# Mutating a nanobody against QdtA

The target is the sugar 3,4-ketoisomerase QdtA cupin domain-containing protein from an unclassified Nonlabens.

Target sequence: MIKPRLINGGIARDHRGSITFNNDLDLTAVKRMYCVHNENTDLRRGWQGHRIEQRWFTAIQGSFKVDLVHLDSFDVKMDYHSSFVLTGDISQTLWIPAGYVSCIKANTLENKLLIFADYKMGEIEDEYRFDLGHFNLF

Starting nanobody, numbered sequentially: EVKLVESGGGLVQPGGSLRLSCAASGSTISFIWMGWYRQTPGKQRDLVADISDKGFALYGDSVKGRFTISRDNTKNTVYLQMNSLKPEDTAVYYCYGITRDRSRYWGQGTQVTVSS

Backbone model:
């Protein structure tokens, strides 16, 4: 089972401000980008994910809790749930392999989550969506 | 060329049952997942169910408990037993398969109509 992981980068600072960078992040497969803003900290976006598409999540403002469920592991009740906190204060990208669905919750009112994906909008029909209660985690 | 062919659709009364079948032909391609999406006019395709080559089944919220997916790997065939059918189950049902190299294949669809 391929597991999600954090890819760590850095921040360079001087009198002009800062450059947030992630030199270990390989963007070769990326074909799509979008940004999520949650209006409040009570809102959950999910469950949504893919069997084919991969995603990369980077908090560029504020903080997010990201819950992940591995679809095949849920059926056999084996270590299927992971949780991550992403913050714009550090350079981290969460790589989400194929086979996971995500639930996104902002921890701060000012928030932006940058998302990359390896398929263009509409290129494939690979959408997996479930009600928030489906996996009995909330 | 791989072809997925659905069968078993039709008209049924509310509370009734149907069994859909989808067979893959034309090659020795192995599907990691096979399953079903459905589409009503003007809407995106919604997941009904899929099943892995190891028997892991995943169901959409609206059909969980009423539908049962199964597959026969030796025949490259997936089945959908649909029980307790409701008018909201009326849709074109599309079979699909996903290979190890992340290619997705679609059938042409079969109409299911639940009406009195």

The structures and binding outcomes here are all predictions, with no experimental measurements behind them.

## Design 1: F56→L, Y96→L, R102→K

What happens when two of the binder's aromatics become leucine and an arginine becomes lysine?

Prediction: The design ranks far below the starting nanobody, which remains the incumbent. Originally, F56 rests against target D72 and D75, Y96 hydrogen-bonds to target Y128, and R102 engages target I52 and D118. The mutant has no reliable placement, so we cannot tell which change matters.

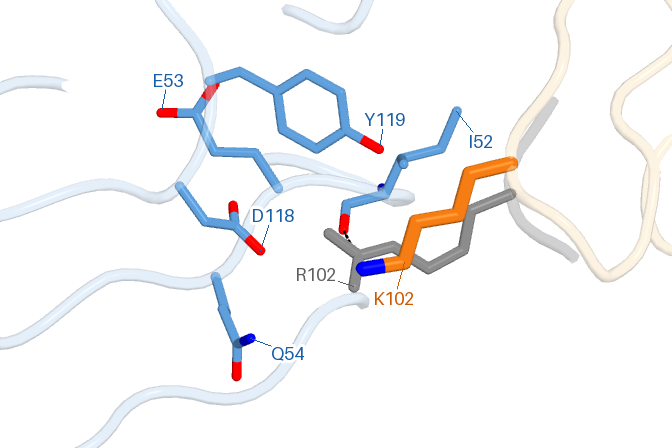
R102→K near target I52 and D118, with the old side chain gray, the new one orange and target residues blue. Throughout, dashed lines are the polar contacts of just the one model drawn; some don't hold up in repeat predictions, and the text doesn't count them.

## Design 2: L58→P

How does proline fare at position 58 of CDR2?

Prediction: The modelled interface deteriorates sharply. L58 lies against a hydrophobic patch formed by target L71, Y128 and F130, and with proline no convincing complex emerges. Proline's shorter reach or its constraint on the backbone could be responsible.

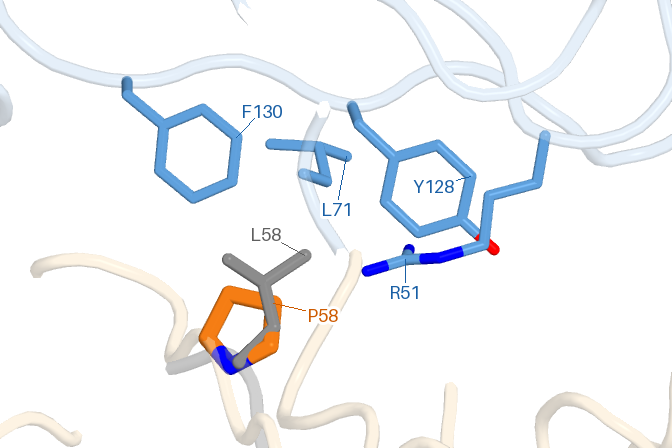
L58→P beside target L71, Y128 and F130.

## Design 3: W33→Y, F56→H

Suppose a ring in CDR1 and a ring in CDR2 are each exchanged for another?

Prediction: This pair scores far above the incumbent and replaces it. Y33 preserves tryptophan's packing against target R51 and D72 and its hydrogen bond to D72, while adding one to R51. Where F56 packed against target D72 and D75, H56 packs against D75 and V76 and hydrogen-bonds to D75. Polar rings plausibly suit this charged surface, though neither mutation can be credited alone.

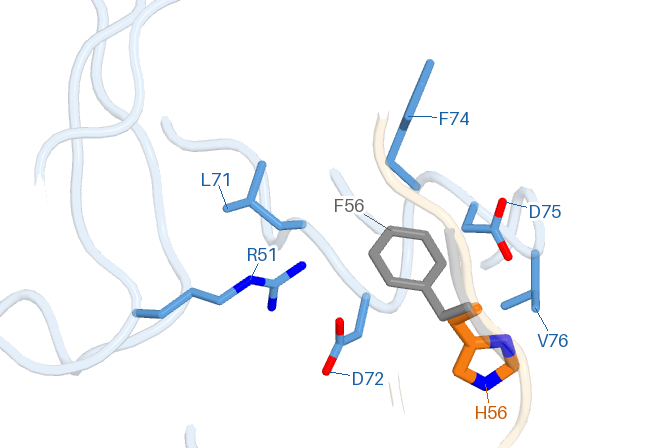
F56→H among target D72, D75 and V76.

## Design 4: Y33→F, L58→R, R102→Q

What follows from removing a hydroxyl at 33, adding a charge at 58 and removing one at 102?

Prediction: The calculation strongly disfavors the design, and the nanobody docks differently. F33 still touches target R51 but lacks tyrosine's hydrogen bonds. R58 keeps target Y128, loses L71 and F130, and brings its positive charge near R51, which is probably unfavorable. Residue 102 leaves target I52 for I2, H70 and P97.

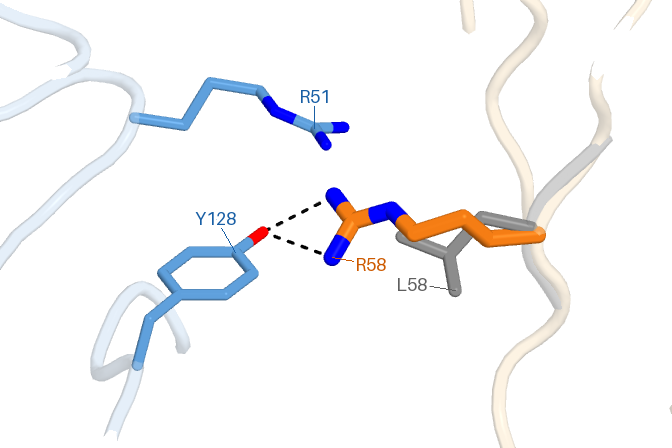
L58→R near target R51 and Y128, with the old binder laid onto the new pose.

## Design 5: D50→E, Y96→W

What do a longer acid and a larger ring do?

Prediction: Predicted affinity decreases markedly. E50 retains aspartate's salt bridge to target R51 and hydrogen bond to Y128, but W96 loses tyrosine's bond to Y128 and finds no stable partner. Elsewhere, binder R45 loses its salt bridge to target E125, and binder A57 its backbone bond to target D75. The added bulk may disturb the wider fit.

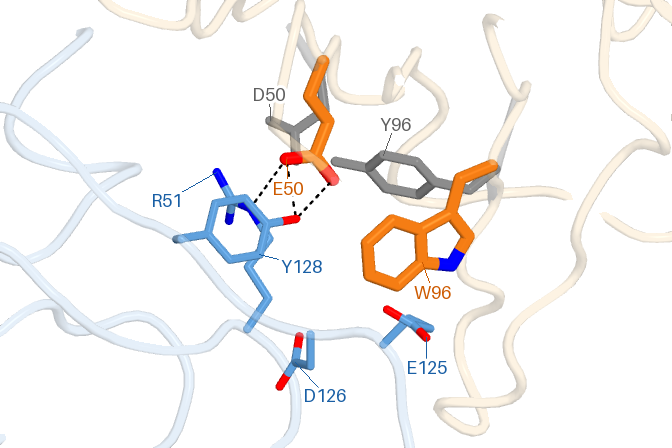
D50→E and Y96→W with target R51, E125 and Y128.

## Design 6: L58→P, Y59→F, Y96→W

Where does the design land with proline at 58, phenylalanine at 59 and tryptophan at 96?

Prediction: It lands far below the incumbent, with no dependable docking. The mutations remove L58 from its hydrophobic patch and the Y96 hydroxyl from target Y128, whereas Y59 only grazed target F130 and H134. Given design 2, proline alone may account for the result.

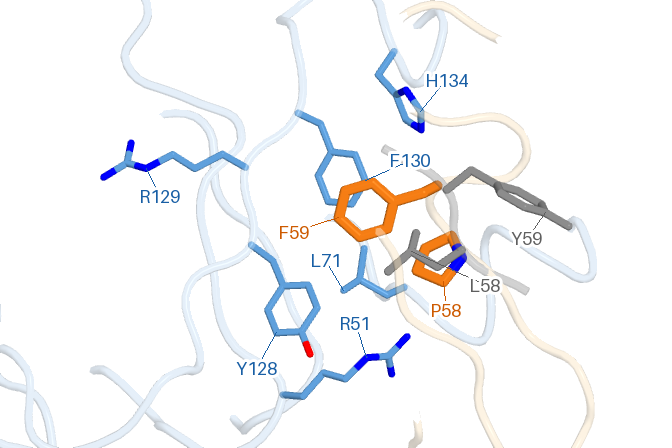
L58→P and Y59→F near target L71, F130 and H134.

## Design 7: Y59→F, I98→R

And if phenylalanine at 59 comes with an arginine in CDR3?

Prediction: The pair ranks much lower, and its binding position is uncertain. I98 sat against target R51 and I52, so arginine there might be repelled by R51. A contribution from Y59→F cannot be excluded.

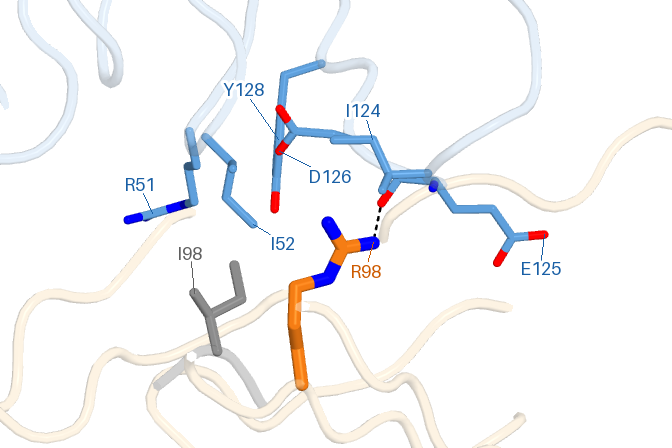
I98→R beside target R51 and I52.

## Design 8: A57→K

What does a long, positive side chain do in place of a CDR2 alanine?

Prediction: Predicted affinity increases, and K57 joins Y33 and H56 in the incumbent. Residue 57 makes the same backbone hydrogen bond to target D75 as before, while neighboring H56 shifts its packing from target D75 to D72. Lysine may complement these acids at a distance, but no salt bridge appears, and the contacts do not clearly explain the gain.

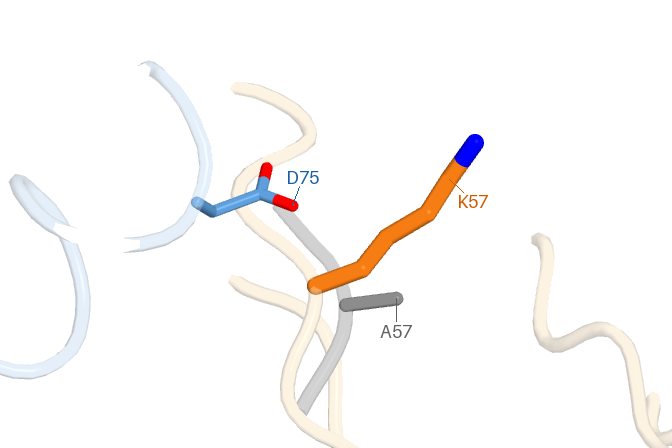
A57→K next to target D75.

## Design 9: L58→D, Y96→V, R102→W

How do an acid at 58, valine at 96 and tryptophan at 102 behave together?

Prediction: They are heavily disfavored by the calculation, and the binder adopts another orientation. D58 trades leucine's hydrophobic patch for a salt bridge with target K77, and V96 loses the bond to target Y128. W102 lies along target K77 through Y80, away from arginine's partners I52 and D118. New contacts need not make up for those surrendered.

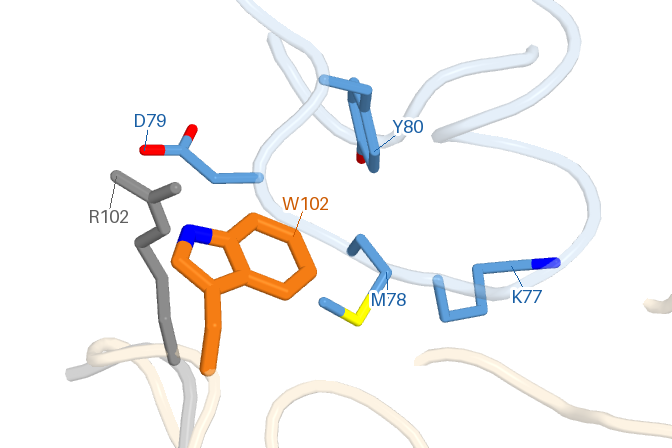
R102→W with target K77, M78, D79 and Y80, the old binder superimposed on the new pose.

## Design 10: T28→D, S103→T, R104→Y

What comes of an acid in CDR1 plus threonine and tyrosine in CDR3?

Prediction: The modelled interface improves, and all three mutations are carried forward. R104 contacted target E125, formed a salt bridge with D126 and hydrogen-bonded to Y128. Y104 hydrogen-bonds to D126 and Y128 and packs against I52 and D126. Meanwhile, binder D50 loses its bond to target Y128, and binder I98 its contact with I52. Positions 28 and 103 make no lasting contact before or after, so Y104 is a plausible contributor, but it is never tested alone.

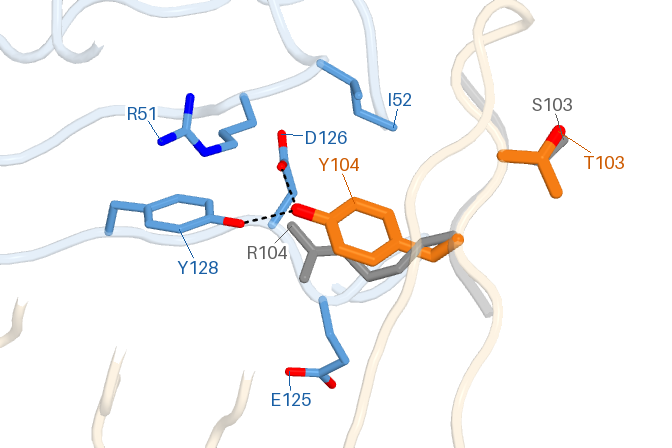
R104→Y and S103→T near target I52, D126 and Y128.

## Design 11: Y33→F, K57→L, R102→Y

What if three binder positions all become less polar?

Prediction: The design scores well below the incumbent and cannot be placed with confidence. Phenylalanine lacks the hydroxyl that Y33 offers to target R51 and D72, a possible cost. K57 bonded to target D75 through its backbone and R102 leaned on target I52, but their shares in the decline are unknown.

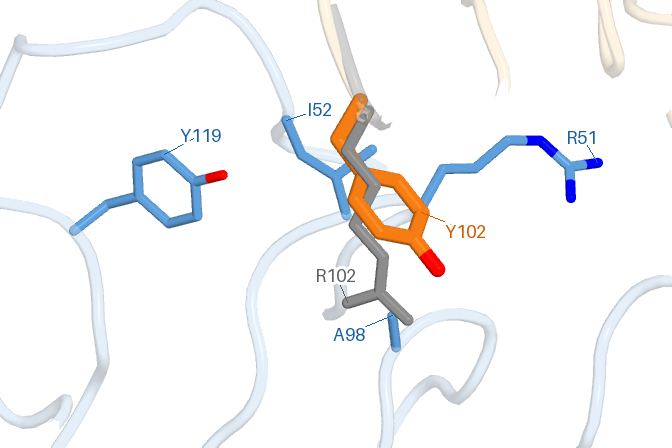
R102→Y near target I52 and Y119, with the variant laid onto the earlier pose.

## Design 12: Y96→P

What happens when position 96 alone changes, to proline?

Prediction: The design ranks lower. P96 loses tyrosine's hydrogen bond to target Y128, and binder W106 comes away from target E125. Binder D50 regains its bond to Y128, apparently without compensating. Either the missing tyrosine or proline's rigidity could explain this.

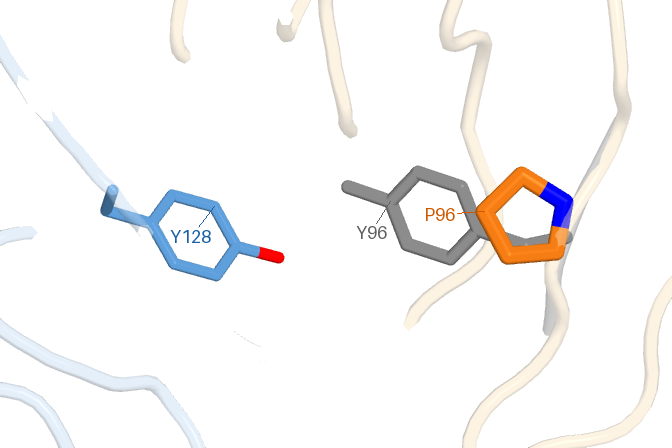
Y96→P beside target Y128.

## Design 13: Y33→I, Y59→I, Y104→F

How does the binder respond when three tyrosines become nonpolar residues?

Prediction: Computed affinity decreases steeply, and no trustworthy complex results. The replacement side chains cannot reproduce the hydrogen bonds from Y33 to target R51 and D72, or from Y104 to target D126 and Y128. Those losses seem likelier causes than the marginal contact of Y59, though none is isolated.

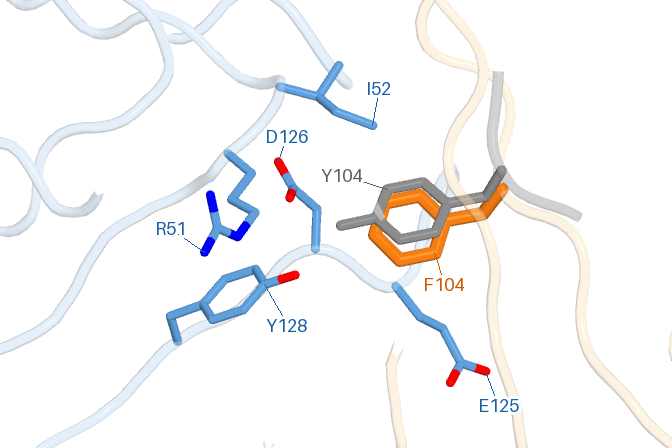
Y104→F among target I52, D126 and Y128.

## Design 14: Y96→G, R102→Y

Suppose CDR3 takes glycine at 96 and tyrosine at 102?

Prediction: The modelled interface deteriorates greatly. Y102 rests on target I52 just as arginine did, while G96 loses the bond to target Y128. Binder Y37 picks up a bond to Y128 and binder Y104 touches target E125, yet glycine may leave a cavity or loosen the loop's base.

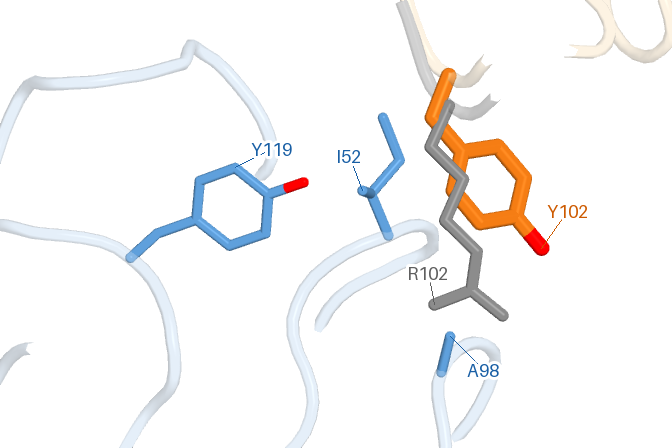
R102→Y with target I52, A98 and Y119.

## Design 15: L58→M, Y96→E

What about methionine at 58 together with glutamate at 96?

Prediction: This combination ranks far lower, with no well-defined binding arrangement. Both original residues met target Y128, L58 by packing and Y96 by hydrogen bonding. Methionine remains hydrophobic, so the new charge is the more obvious suspect, but the two effects cannot be separated.

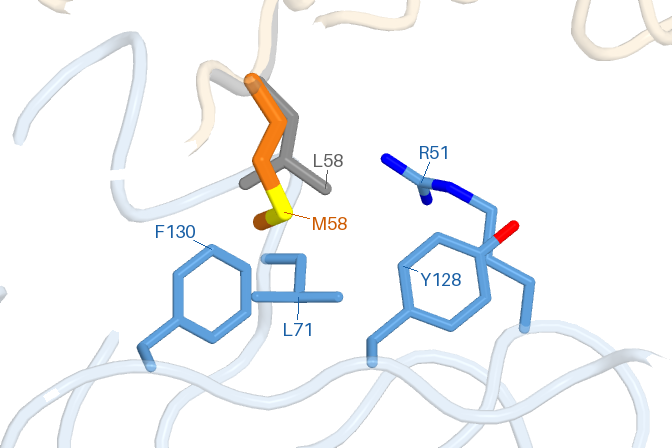
L58→M near target L71, Y128 and F130, with the variant overlaid on the earlier pose.

## What does this target want from a binder?

The best design overall is design 10, which carries T28→D, W33→Y, F56→H, A57→K, S103→T and R104→Y. It ranks far above the start, and its interface is predicted with confidence.

Final sequence: EVKLVESGGGLVQPGGSLRLSCAASGSDISFIYMGWYRQTPGKQRDLVADISDKGHKLYGDSVKGRFTISRDNTKNTVYLQMNSLKPEDTAVYYCYGITRDRTYYWGQGTQVTVSS

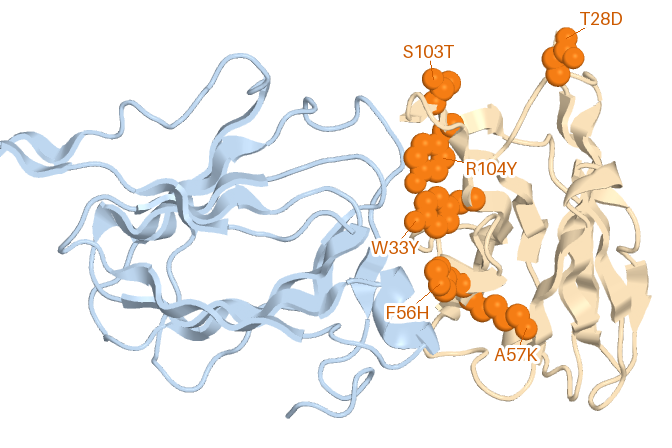
The final complex, with the target pale blue, the binder pale orange and the side chains that differ from the start as orange spheres.

The predictions favor rings that can hydrogen-bond: tyrosine at binder position 33 for target R51 and D72, at 96 for target Y128, and at 104 for target D126 and Y128. Near the target's acidic D72 and D75, they favor histidine at 56 and lysine at 57. Among the retained mutations, only the lysine is tested alone.

They also favor keeping leucine at 58 against target L71, Y128 and F130, aspartate at 50 and isoleucine at 98 against target R51, and arginine at 102 against target I52. The binder's framework residues Y37, L47, D61 and W106 complete the modelled interface, although no design varies them.

The calculation disfavors proline at 58 or 96, each on its own. It also disfavors combinations that put a charge at 58, 96 or 98, otherwise replace Y96, or make 33 or 104 nonpolar, though those designs cannot assign the cost to any single mutation.